The target was a hotdog fold thioesterase from Bacillaceae.

Target sequence: METNISTIYDRVRTDFETSPFFNLLGFELRSITEDEVILELPIERKLLNTHGSLHGGVYATMIDNIISLKMRSMIGSPVITINLTINYIAPITSGKVIAKAFVYGEGKRTKMGEGVVMDENGKLLAKGSGTFKVIKSKEQ

Starting binder sequence: GRTRVTYTFFFDYDFSRFDAFALAFDLNGLDPPDPGKTFTVDFEFRDDDDDDTLTVTIEYEDN

The two are predicted to dock like this:
Amino acid sequence: METNISTIYDRVRTDFETSPFFNLLGFELRSITEDEVILELPIERKLLNTHGSLHGGVYATMIDNIISLKMRSMIGSPVITINLTINYIAPITSGKVIAKAFVYGEGKRTKMGEGVVMDENGKLLAKGSGTFKVIKSKEQ
Amino acid sequence: GRTRVTYTFFFDYDFSRFDAFALAFDLNGLDPPDPGKTFTVDFEFRDDDDDDTLTVTIEYEDN
């Protein structure tokens, strides 16, 4: 059975948007197309650390999500995180943050990706990279 | 100098990777450094043939 591109994108969107954790944080999947995957997050008080800046765990979750979203949109199969390294660059206290990802590596079972989190003006706030394992989810 | 702290959490089979992220940050009380300070956080999940674990390593510069 062949899966067309719009079905892959629809399934990936549904899987992430019905995730309890995705909804808990308030993530918004703004774009999932052949050309781009864009994840956004309005900054709300519940997401702030004790200093009034966006919590470090939110950046990590956002980068993990955007890389996973990008990989799933390209390959049509689920992935799980093996490792993730985050460099935290600048704080942010309000507005929204935007994430994008790049996927690379030629392995069939292991993929690498990078994700960035930026403010609305394109200022880099965090950058991460990691390796992910492709999971055989097909019941074929 | 550079400060390095490592934590390891053990989770049962039903624990999702997103739950592990949330728990790790809550338990570690991670705050990004003051403005102009950068730090690195490494996450490693292991779920092949042992109990699921999350290892969190935090490194940052003290000045």

All structures and binding outcomes described here were computed, and none was measured.

The first variant made two replacements in the binder's second strand, D to T at position 42 and F to V at position 45. Neither old residue had assignable contacts, because the starting design had no reliable placement on the target. Predicted binding was reduced, and the starting design remained the current lead. The variant had no reliable placement either, so contacts could not explain the difference.

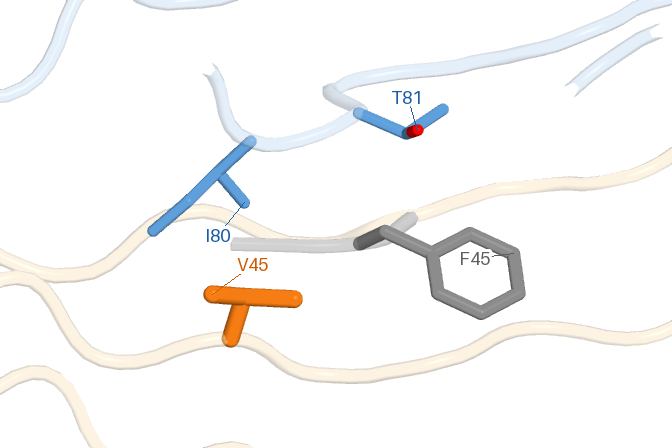
F to V at position 45 near target I80 and T81, with the old binder overlaid on the new pose; in the close-ups the old side chain is gray, the new one orange and target residues blue. Throughout, dashed lines are the polar contacts of just the one model drawn; the text follows the consensus of the predictions, so the two can differ.

The next variant changed D to N at positions 42 and 47, both in the second strand and still without known contacts. This improved predicted binding, and the variant became the current lead. The binder now took up a defined position, with N42 hydrogen bonded to target T85 and N47 grazing target I80. Neutral amides may have suited this stretch of target strand better than charged carboxylates, though the share of each replacement was unknown.

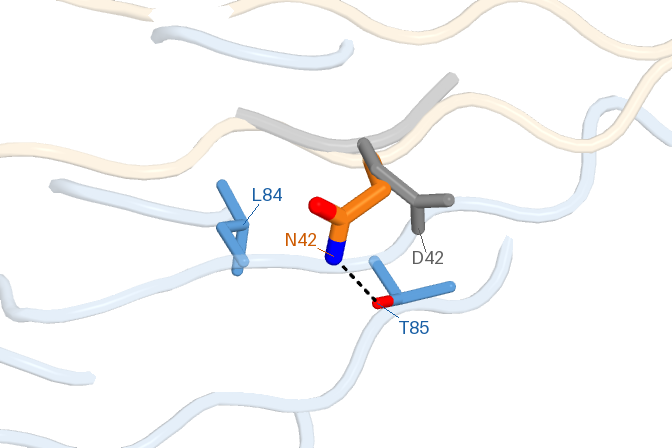
D to N at position 42, beside target L84 and T85.

In the binder's helix, F21 rested against target A60 and T61. Changing F to P at position 21 reduced predicted binding, and the replacement was dropped. The model could no longer place the binder with confidence. Proline lacks both the broad ring of phenylalanine and the backbone NH that a helix needs, so it probably weakened the packing and the helix together.

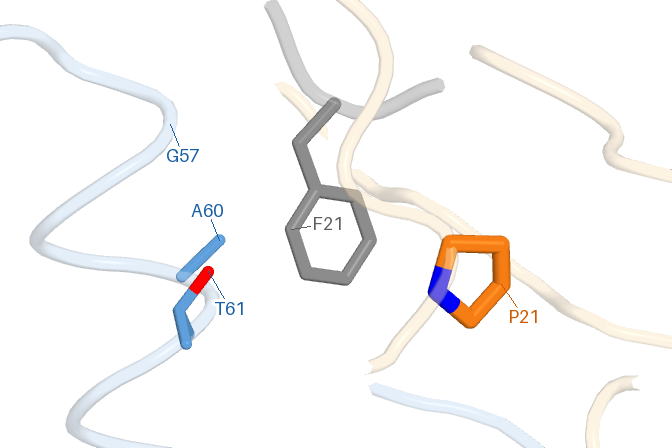
F to P at position 21, overlaid on the earlier pose near target G57, A60 and T61.

Two replacements followed, A to K at position 22 in the helix and P to T at position 33 in the loop after it. A22 had only brushed target H55, while P33 had lain against target Y59, Y88, A90 and P91. Predicted binding was improved, and both were carried forward. K22 packed against H55, and T33 retained Y59 and P91. Nearby, binder P32 traded its backbone hydrogen bond with target G56 for packing on that residue, and binder D31 lost its packing on target N49 and its hydrogen bond to target T50. The longer reach of lysine may have helped, but the mixed gains and losses did not single out a cause.

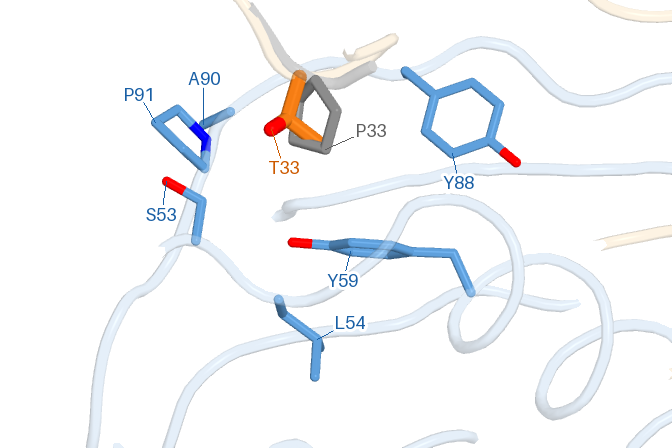
P to T at position 33, among target residues including Y59, Y88, A90 and P91.

Binder N47, which made only glancing contact with target I80, was the site of the next replacement, N to F at position 47. The result was reduced predicted binding, so asparagine stayed. F47 did pack on I80, and binder D31 gained contact with target H51. These added contacts did not explain the decline, although a large hydrophobic ring at the margin of the interface might have remained too exposed.

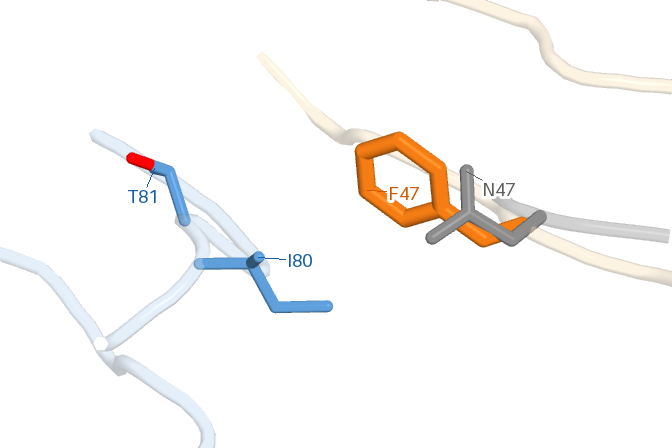
N to F at position 47, next to target I80 and T81.

Another variant combined R to L at position 17 in the helix with F to V at position 45 in the second strand. R17 had formed a salt bridge with target D64 and a hydrogen bond to target T81. F45 had packed on target T81 and I82, with a backbone hydrogen bond to I82. Predicted binding was greatly reduced, and neither replacement was kept. No dependable pose remained. Leucine could not supply the charge of arginine, and valine offered much less surface than phenylalanine, so either loss could have been responsible.

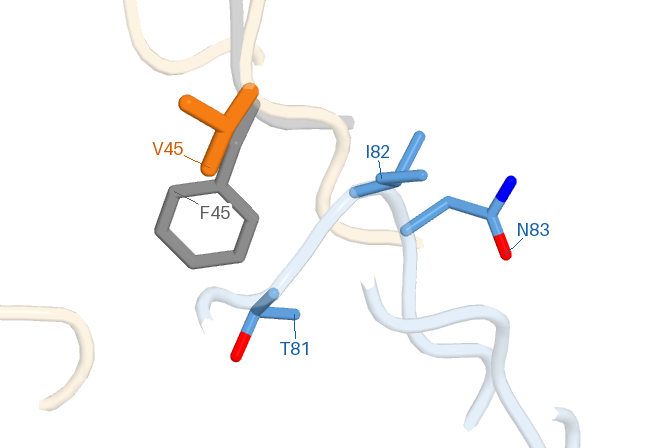
F to V at position 45, beside target T81, I82 and N83.

In the binder's first strand, V5 had no consistent contact with the target. With V to L at position 5, predicted binding was improved, giving a new current lead. L5 also stayed clear of the target, but binder T33 gained packing on target Y88. The effect was presumably indirect, perhaps through packing within the binder that adjusted the loop.

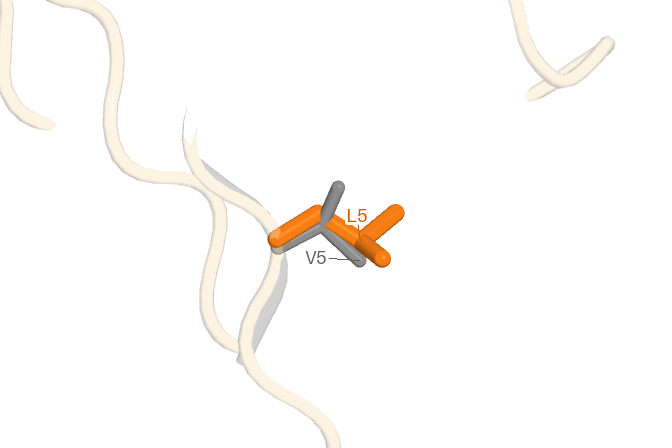
V to L at position 5, with no target residue near enough to be drawn.

Y to D at position 13 altered a loop residue just before the helix, which likewise had no lasting target contact. This replacement improved predicted binding and was retained. D13 did not engage the target, and binder R17 lost its hydrogen bond to target T81, so the contacts did not account for the gain. Aspartate often stabilizes the start of a helix, which was one possible explanation.

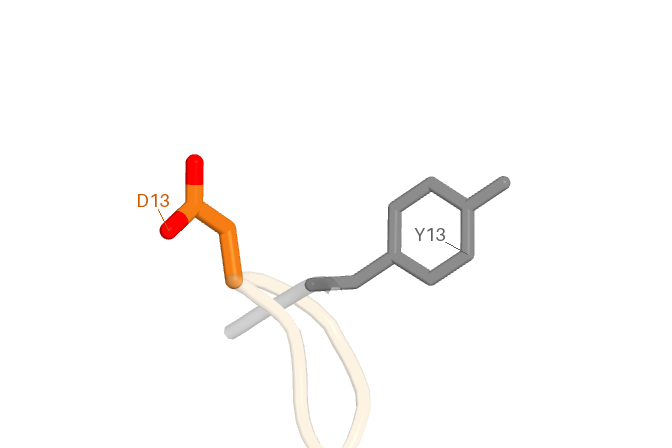
Y to D at position 13, with the old binder overlaid on the new pose and no target residue near enough to be drawn.

F to H at position 21 was then paired with N to F at position 47. In the current lead, binder F21 covered target G57, A60 and T61, and N47 lightly touched target I80 and T81. Predicted binding was sharply reduced, and the pair was discarded. The binder's position became uncertain. Phenylalanine at 47 had already been unfavorable alone without costing the pose, which suggested that the more polar ring at 21 added to the damage.

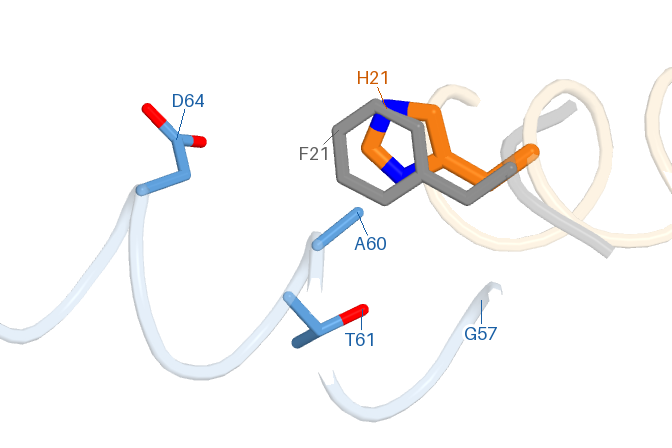
F to H at position 21, overlaid on the earlier pose near target G57, A60, T61 and D64.

The following variant carried F to R at position 18 in the helix and F to Y at position 39 in the second strand. Binder F18 had sat against target F21, L25, V58 and T61, whereas F39 had only skimmed target I86, N87 and Y88. Together they greatly reduced predicted binding, and the current lead stood. The model found no convincing arrangement for the complex. Putting a charge into the largely hydrophobic patch around F18 seemed the likelier cause, but the replacements were not tested separately.

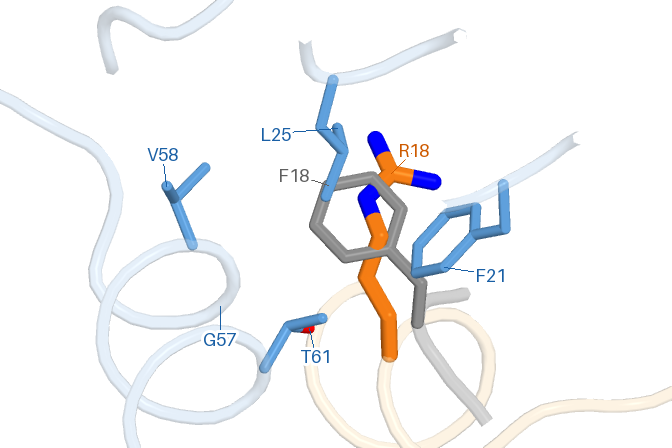
F to R at position 18, facing target F21, L25, G57, V58 and T61.

F to H at position 21 was also tried alone, again replacing the ring that lay over target G57, A60 and T61. Predicted binding was strongly reduced, and phenylalanine was kept. This replacement was enough by itself to lose the defined pose. Taken with the proline variant, it suggested that the small residues on this target helix needed a broad, nonpolar cover, which the smaller and more polar histidine could not provide.

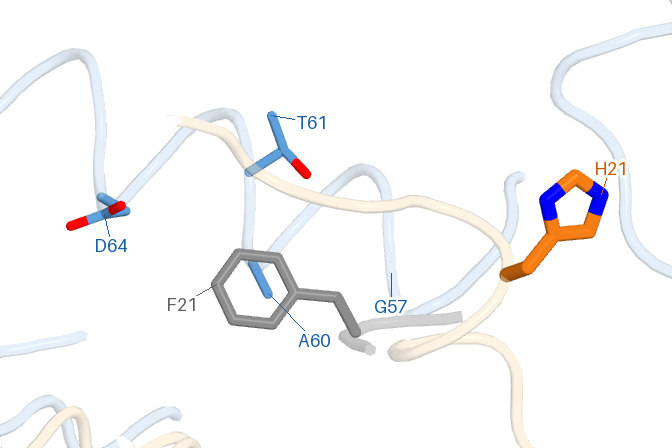
The single replacement F to H at position 21, overlaid on the earlier pose beside target G57, A60, T61 and D64.

Next came F to M at position 25 in the helix, together with F to Y at position 43 in the second strand. Binder F25 had contacted target H55, G56, G57 and Y88. F43 had packed on target A60, L84 and I86, with a backbone hydrogen bond to L84. Predicted binding was improved, and this variant took over as the current lead. M25 kept the old contacts except G57, while Y43 kept all of its own and added a hydrogen bond to target Y88. Binder D14 and F15 also came to rest on target F21, and F15 on target P20. The new hydroxyl and the flexibility of methionine could both have helped the helix and strand settle against the target.

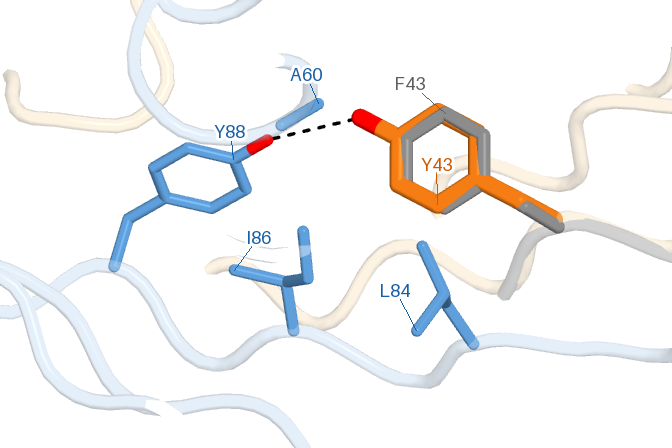
F to Y at position 43, among target A60, L84, I86 and Y88.

Two adjacent helix residues were then changed, R to D at position 17 and F to L at position 18. In the current lead, R17 paired with target D64 and again hydrogen bonded to target T81, and F18 packed on target F21, L25 and V58. The variant showed greatly reduced predicted binding and was set aside. Its placement was unreliable. Aspartate would be expected to repel D64, and leucine to fill the hydrophobic patch less fully, though the two effects could not be separated.

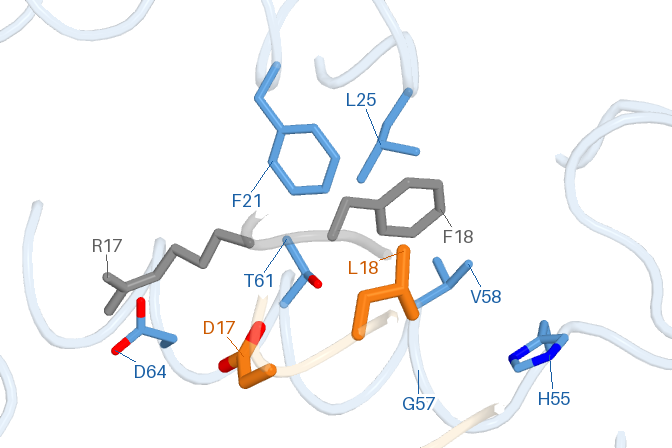
R to D at position 17 and F to L at position 18, near target residues including F21, L25, V58 and D64.

F to N at position 45 replaced only the strand residue that packed on target T81 and I82 and bonded to the I82 backbone. Predicted binding was much reduced, so F45 stayed. The binder lost its defined position. Asparagine could in principle make the same backbone hydrogen bond, which pointed to the large nonpolar side chain as the important feature.

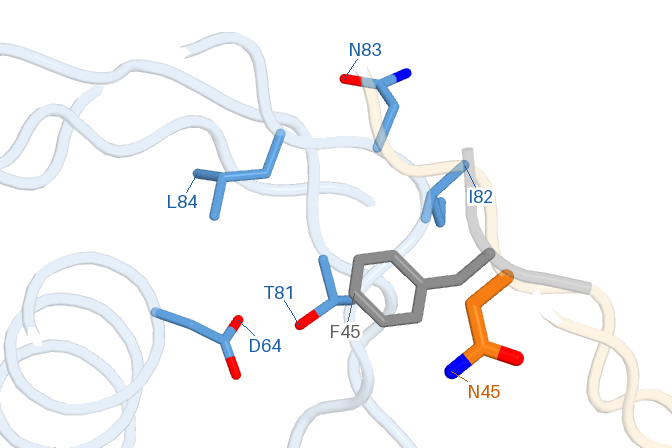
F to N at position 45, with target D64, T81, I82, N83 and L84.

A further variant joined F to M at position 15 in the helix with F to Q at position 45. Binder F15 had lain on target P20, F21 and L24, and F45 on target T81 and I82. The combination heavily reduced predicted binding and was not carried forward. No trustworthy pose emerged. The loss of the ring at 45 could have sufficed, judging by the asparagine variant, so the effect of methionine at 15 remained unknown.

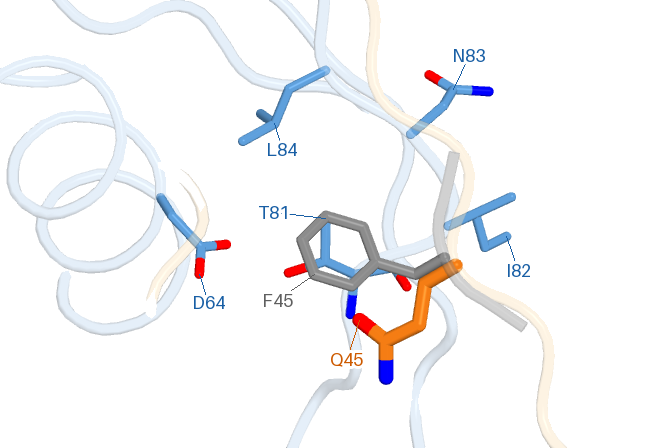
F to Q at position 45, overlaid on the earlier pose near target residues including T81, I82 and L84.

In the second strand, binder N42 hydrogen bonded to target T85. After the replacement of N to R at position 42, predicted binding was greatly reduced, and asparagine was retained. The complex could not be modelled with confidence. Arginine can also donate hydrogen bonds, but it was probably too long, or unsuitably charged, for this close approach between strands.

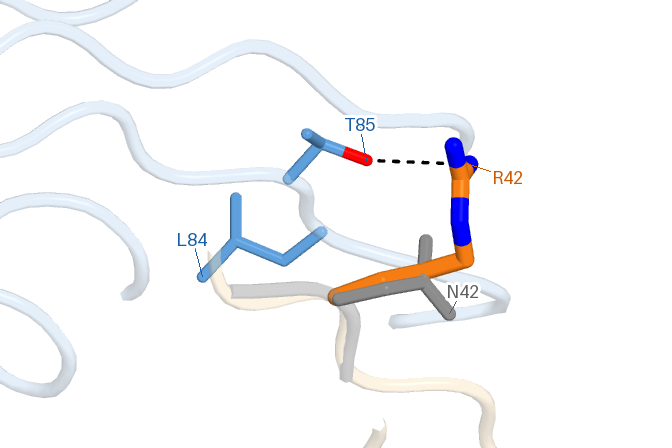
N to R at position 42, opposite target L84 and T85.

M to I at position 25 changed the helix residue that touched target H55, G56 and Y88. It reduced predicted binding, leaving the current lead in place. I25 kept H55 and G56 but no longer reached Y88. Binder F21 also lost target G57, while binder N42 gained a hydrogen bond to the backbone of target L84. The shorter, branched isoleucine apparently could not span a site that both methionine and phenylalanine had bridged.

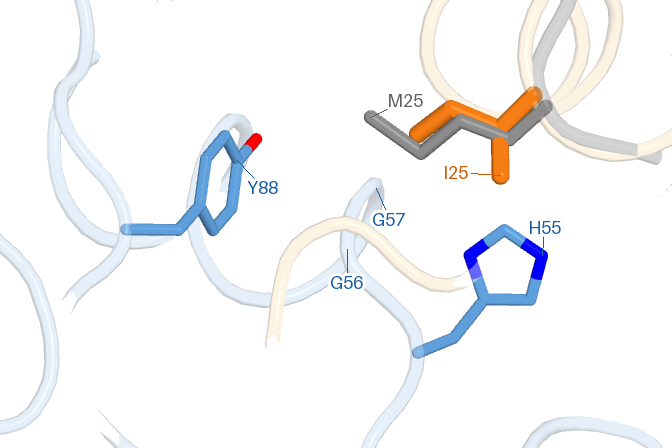
M to I at position 25, near target H55, G56, G57 and Y88.

The best design overall was the variant that introduced M25 and Y43, and it also carried L5, D13, K22, T33, N42 and N47. Its predicted binding was greatly improved over the start, and its interface was modelled with confidence.

Final binder sequence: GRTRLTYTFFFDDDFSRFDAFKLAMDLNGLDPTDPGKTFTVNYEFRNDDDDDTLTVTIEYEDN

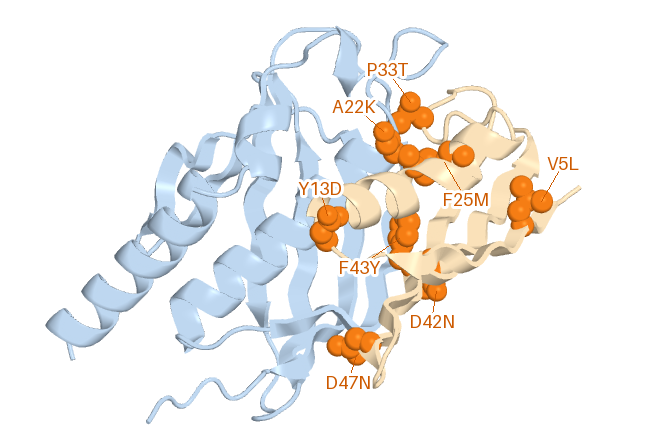
The whole final complex, with the target in pale blue, the binder in pale orange and side chains that differ from the start as orange spheres.

The predictions favored a binder that laid a strand alongside the target's strand and covered the neighboring helices with a helix of its own. Binder V41, Y43 and F45 made backbone hydrogen bonds to target I86, L84 and I82, respectively. This strand did best with a large nonpolar ring at 45, a tyrosine at 43 that reached target Y88, and a compact, neutral polar residue at 42 facing target T85. On the helix, the favored side chains were phenylalanine at 21 over target G57, A60 and T61, and a long hydrophobic residue at 25 extending to target Y88. Aromatic rings at 15 and 18 covered the hydrophobic patch around target F21, and arginine at 17 paired with target D64, although these positions were only changed alongside others. At the edge, binder K22 and D26 met target H55, and loop residues P32 and T33 rested on target Y88. The predictions argued against proline or histidine at 21, smaller or polar residues at 45, arginine at 42, isoleucine at 25 and phenylalanine at 47, and more tentatively against giving up the charge at 17 or the ring at 18.